Designing a minibinder against a DUF6646 family protein from Lutimonas

Target sequence: MKNIFFTLGFVLFSFTGFSQSYEGKSDSKISIGYEAYGFGNGIKAAYDYGLSDMFSIGGGGTVYFSGDENDYLLFVRSQLHLGIALDLPRKFDLYPGLQIGYLSSEKIGVAGYLGLRYFVSKKVGIYAEIGNTGSIGLSINV

Starting binder: SVEELVAYLRPFFAELDEKTNEKLDAKGDDKMKAAVTAFMAVFTKLFLAAVRDPKKFGPNDDDN

All structures and binding effects here are computed estimates that still need experimental confirmation.

The first step, F39V/F57L, weakened the predicted association relative to the starting binder. Binder Phe39, on helix 2, had rested in a largely hydrophobic target patch including Phe55, Leu80, Pro96 and Leu98, while Phe57, in the binder's terminal loop, touched target Asn132. Valine may have been too small for the patch, but the variant could not be placed reliably. The start remained the working design.

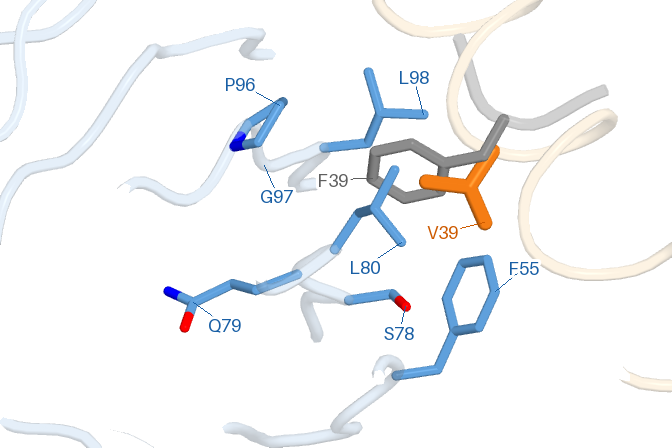
F39V laid onto the earlier pose near target Phe55, Leu80, Pro96 and Leu98, with the old side chain gray, the new one orange and target residues blue. The close-ups each come from a single predicted structure, whose polar contacts are dashed; the text counts only contacts that most of the models share.

What A35E/P59L did to predicted binding was improve it greatly. Glu35, on helix 2, touched target Phe55 as alanine had. In the loop, Leu59 kept proline's contacts with target Gly38 and Phe39 and added Asn132, perhaps because leucine reaches farther and frees the backbone. Elsewhere, binder Phe12 met target Leu114 and binder Phe43 gained target Gly97 and Gly112, while binder Leu16 and Thr20 lost contacts. Both substitutions entered the working design, sharing the credit.

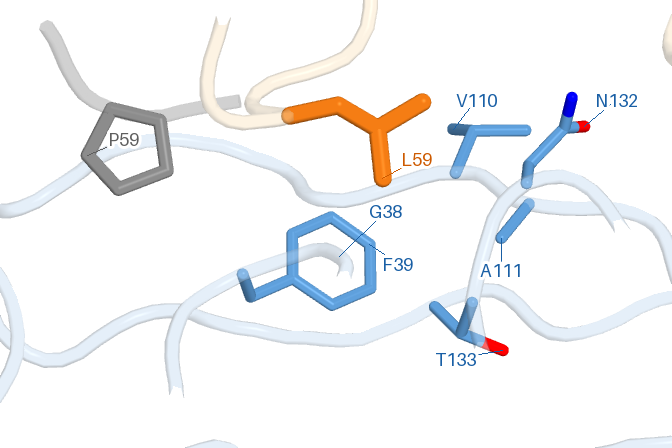
P59L near target Gly38, Phe39 and Asn132, with the old binder laid onto the new pose.

Consider P11E/D17L, both on helix 1. Relative to the working design, the computed affinity was lowered. Neither position held a steady target contact before or after, so the effect was presumably indirect. Binder Phe12 and Phe43 lost their recent gains, while Leu16 and Thr20 recovered their old contacts. The pair was dropped.

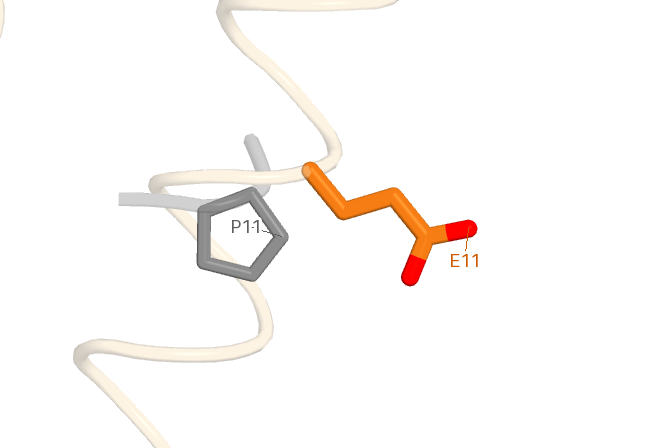
P11E, with no target residue close enough to draw.

K19R/E35D did not appreciably alter the modelled association. On helix 1, arginine only grazed target Leu86, as Lys19 had, and Asp35 kept the contact with target Phe55. Both substitutions preserved charge, which may explain the tolerance. The working design stayed as it was.

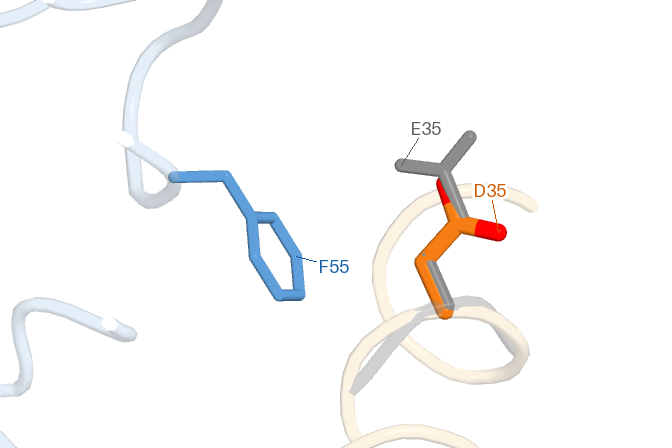
E35D beside target Phe55.

The effect of L46V/F47N, on helix 2, was to reduce predicted binding. Val46 retained leucine's contacts with target Leu98, Val110 and Ala111. Asn47 kept target Gly112 and a backbone hydrogen bond to target Asn132, but lost the ring's contacts with Tyr113 and Gly131. Losing that aromatic packing plausibly outweighed new contacts near the binder's N terminus. Neither substitution was kept.

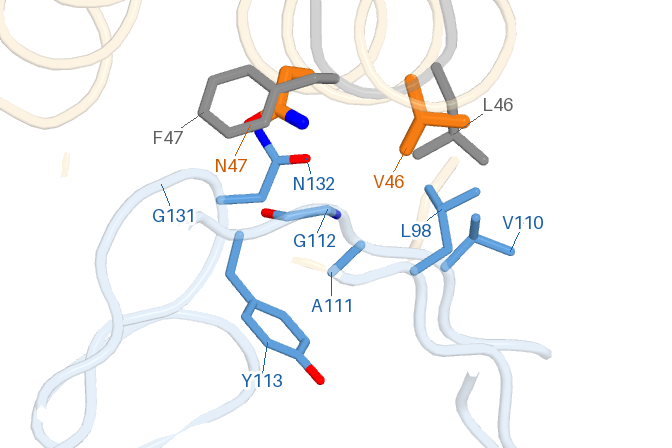
L46V/F47N with target Leu98, Val110, Tyr113 and Asn132.

Next came F57L/L59R, which lowered the expected affinity sharply. In the working design, Phe57 lay against target Val110 and shared a backbone hydrogen bond with it, whereas Leu57 only brushed the surface. Arg59 left the site formed by target Gly38, Phe39 and Asn132 and merely skimmed Lys107. The loop seemed to lose its hold, and the pair was discarded.

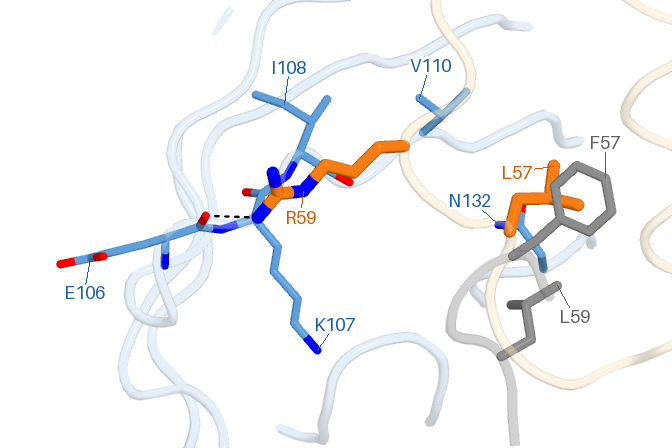
F57L/L59R near target Lys107, Val110 and Asn132, with the old binder laid onto the new pose.

L16V/F39L greatly weakened the predicted association and was not retained. Leu16, on helix 1, had made only glancing contact with target Leu86, Leu94 and Leu114, whereas binder Phe39 was closely surrounded. No dependable complex emerged. As in the first step, removing the ring at 39 was the likelier cause, though it was not tested alone.

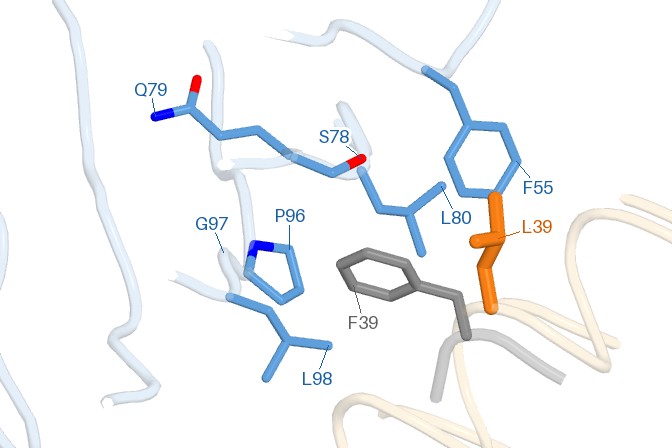
F39L laid onto the earlier pose among target Phe55, Leu80, Pro96 and Leu98.

What Y8F/D17L did to computed binding was improve it. Neither helix 1 position steadily touched the target before or after, so contacts did not explain the gain. Leucine favors helices more than aspartate does, and the binder's own fold may have benefited, but D17L had also been part of a losing pair with P11E. Both substitutions joined the working design.

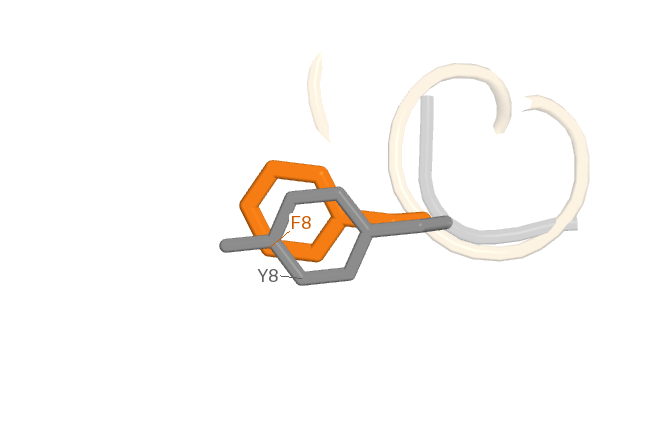
Y8F, with no target residue near enough to show.

Take F47A/N60F. The predicted affinity fell steeply. Ala47 lost phenylalanine's contacts with target Gly112, Tyr113 and Gly131, along with the hydrogen bond to Asn132. In the loop, Phe60 traded asparagine's backbone bond with target Gly38 for one with Ile108 and leaned on Val110. Either the missing ring or the shifted loop could have been responsible, and both substitutions were dropped.

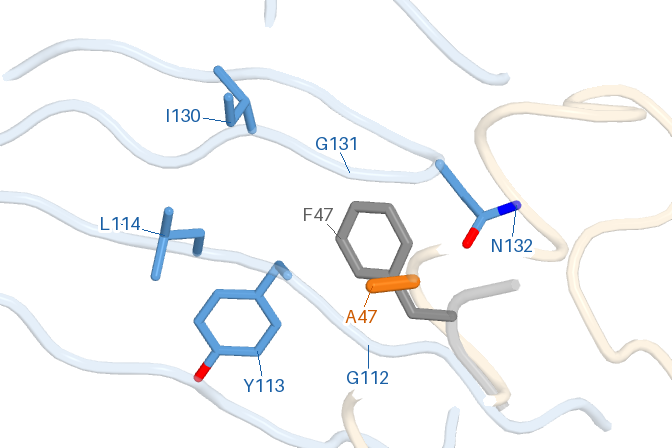
F47A facing target Gly112, Tyr113, Gly131 and Asn132.

F39W/F57Y left the modelled association about the same. Trp39 covered the same target patch as phenylalanine and added a hydrogen bond to Ser78, while Tyr57 preserved both the packing and the backbone bond with target Val110. These aromatic replacements apparently did much the same job as the originals, and the working design was unchanged.

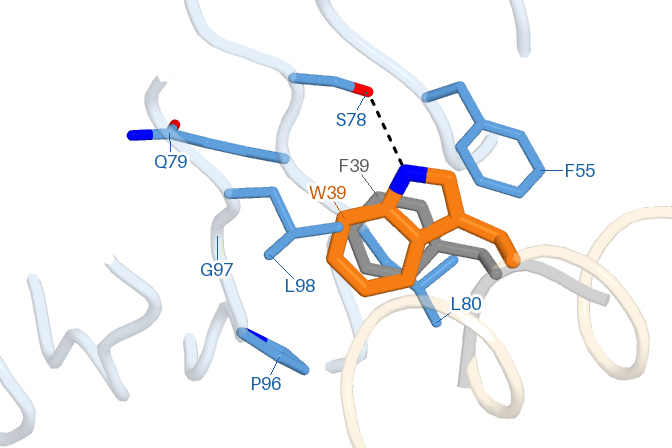
F39W among target Phe55, Ser78, Leu80 and Leu98.

The effect of F57M/L59F was a large reduction in predicted binding. Met57 kept the backbone bond with target Val110, but its packing moved to target Phe39 and Gly109. Phe59 made no lasting contact, suggesting that hydrophobicity alone could not replace leucine's fit. The pair was set aside.

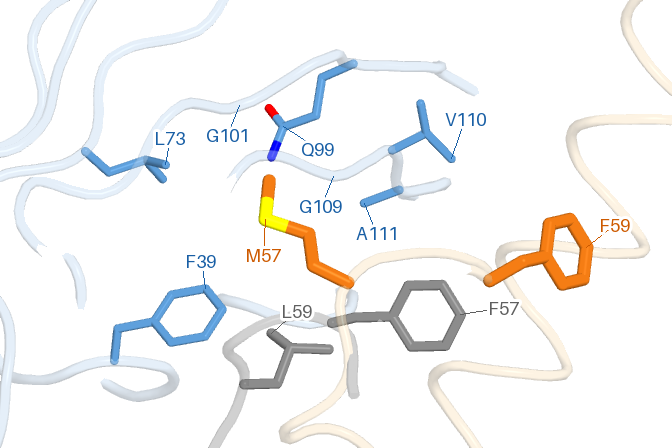
F57M/L59F near target Phe39, Gly109 and Val110, with the old binder laid onto the new pose.

Consider M32Q/M40P, on helix 2. The expected affinity was much lower, and no reliable binding arrangement was found. Met32 had lain against target Met54 and Phe55, and Met40 against target Leu80 and Pro96. Glutamine put a polar amide at a greasy site, and proline probably disrupted the helix. Neither went forward.

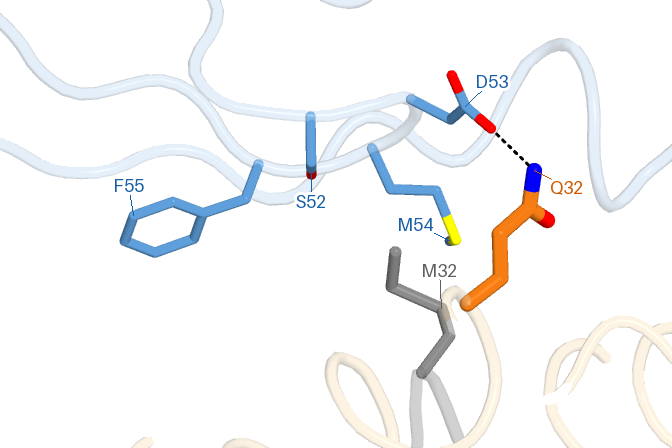
M32Q beside target Ser52, Asp53, Met54 and Phe55.

F39Y/F57W strongly weakened the computed association and was rejected. Tyr39 formed hydrogen bonds with target Ser78 and the Leu98 backbone, but lost Gln79 and Pro96. Trp57 spread across more of the target, including Phe39 and Leu73, yet gave up the backbone bond with Val110. Burying a hydroxyl or displacing the loop may have cost more than the new contacts returned.

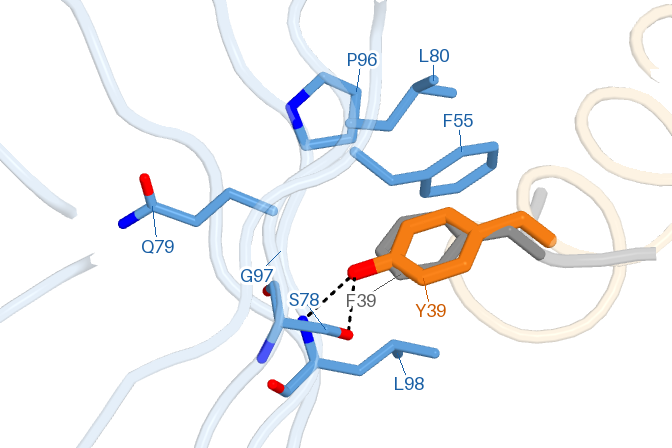
F39Y among target Ser78, Gln79, Pro96 and Leu98.

What T20F/N60M did to predicted binding was reduce it greatly. On helix 1, Phe20 kept threonine's contact with target Leu82 but exchanged Ala85 for Leu86. Met60 retained the backbone bond with target Gly38 and added contact with target Phe39. Binder Phe12, Leu24 and Phe47 lost target Leu114, Met54 and Tyr113, respectively, so the added bulk may have unsettled the helices. The working design stood.

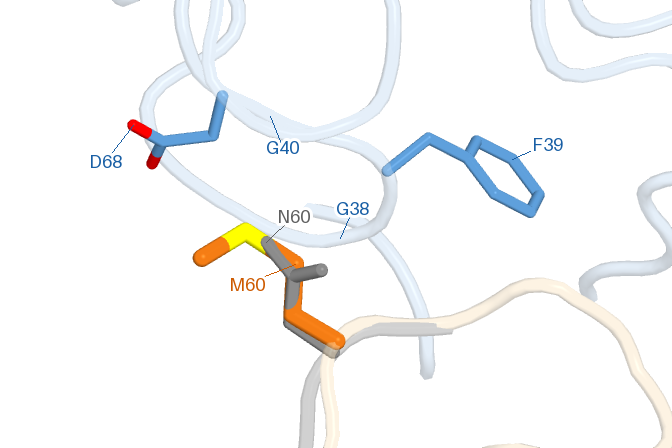
N60M near target Gly38, Phe39, Gly40 and Asp68.

With A50L/F57R, the modelled affinity was far lower. Leu50, on helix 2, touched target Asn132 as alanine had. Arg57 kept the backbone bond with target Val110 but turned toward target Gly38 and Phe39. Binder Phe47 lost its hydrogen bond to target Asn132, possibly through crowding by Leu50 a helical turn away. Neither substitution was adopted.

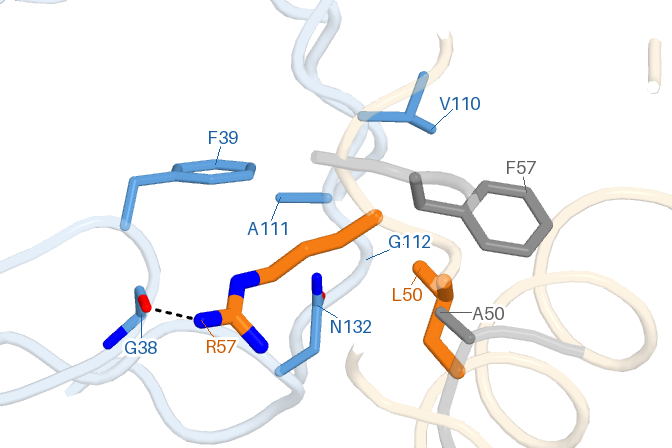
A50L/F57R with target Gly38, Phe39, Val110 and Asn132.

E35K/A50V severely weakened the predicted association and was dropped. It reversed the charge beside target Phe55 and put a branched side chain, less suited to a helix than alanine, beside target Asn132. Without a trustworthy model of the complex, the cause remained unclear.

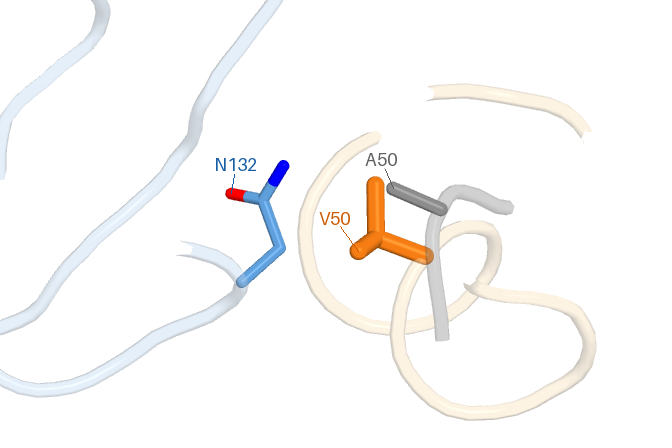
A50V beside target Asn132.

The effect of L46D/A50L on computed binding was a large loss. Leu46 had covered target Leu98, Val110 and Ala111, but Asp46 scarcely reached Leu98, as might be expected of a short, charged side chain on a nonpolar surface. Leu50 kept target Asn132 and added Ala111, yet binder Phe47 again lost its hydrogen bond. The pair was not kept.

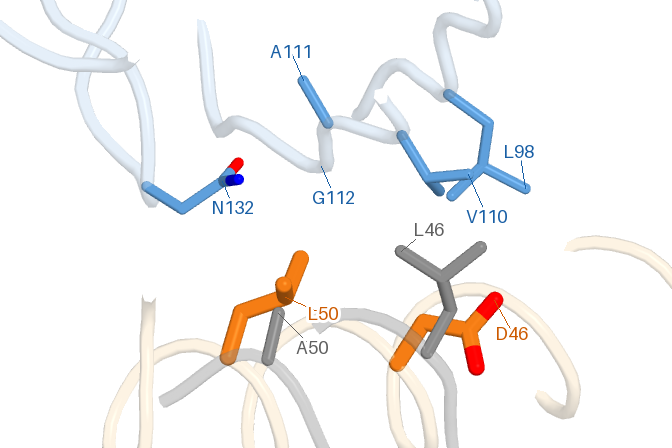
L46D/A50L with target Leu98, Val110, Ala111 and Asn132.

The best design overall carried Y8F/D17L/A35E/P59L. It was predicted to bind far better than the start, with a confidently modelled interface.

Final binder: SVEELVAFLRPFFAELLEKTNEKLDAKGDDKMKAEVTAFMAVFTKLFLAAVRDPKKFGLNDDDN

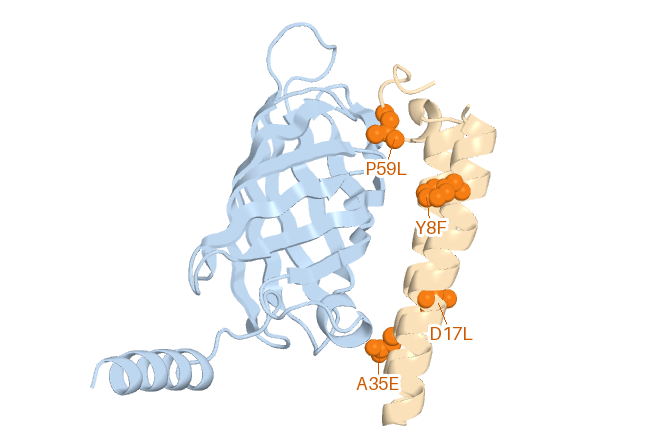
The final complex, with the target pale blue, the binder pale orange and the side chains of Y8F/D17L/A35E/P59L as orange spheres.

For this target, the predictions favored a hydrophobic face on binder helix 2 laid across the target's strands. That meant phenylalanine at 39 near target Phe55, Leu80 and Leu98 (tryptophan was tolerated alongside F57Y), rings at 43 and 47 near target Tyr113, nonpolar side chains at 32, 36, 40, 42 and 46, and a small alanine at 50. Either acidic residue appeared acceptable at 35. Helix 1 contributed Phe12 against target Leu114 and a salt bridge from Lys23 to target Asp87, though these binder residues, like Val36, Val42 and Phe43, were never varied. In the loop, the predictions favored phenylalanine or tyrosine at 57, leucine at 59 and asparagine at 60, with backbone bonds to target Val110 and Gly38.

They disfavored variants that removed the rings at binder positions 39, 47 or 57, enlarged Ala50, put charge at 46 or 59, or introduced proline into helix 2. Because every substitution came paired with another, these preferences for individual positions remain inferences.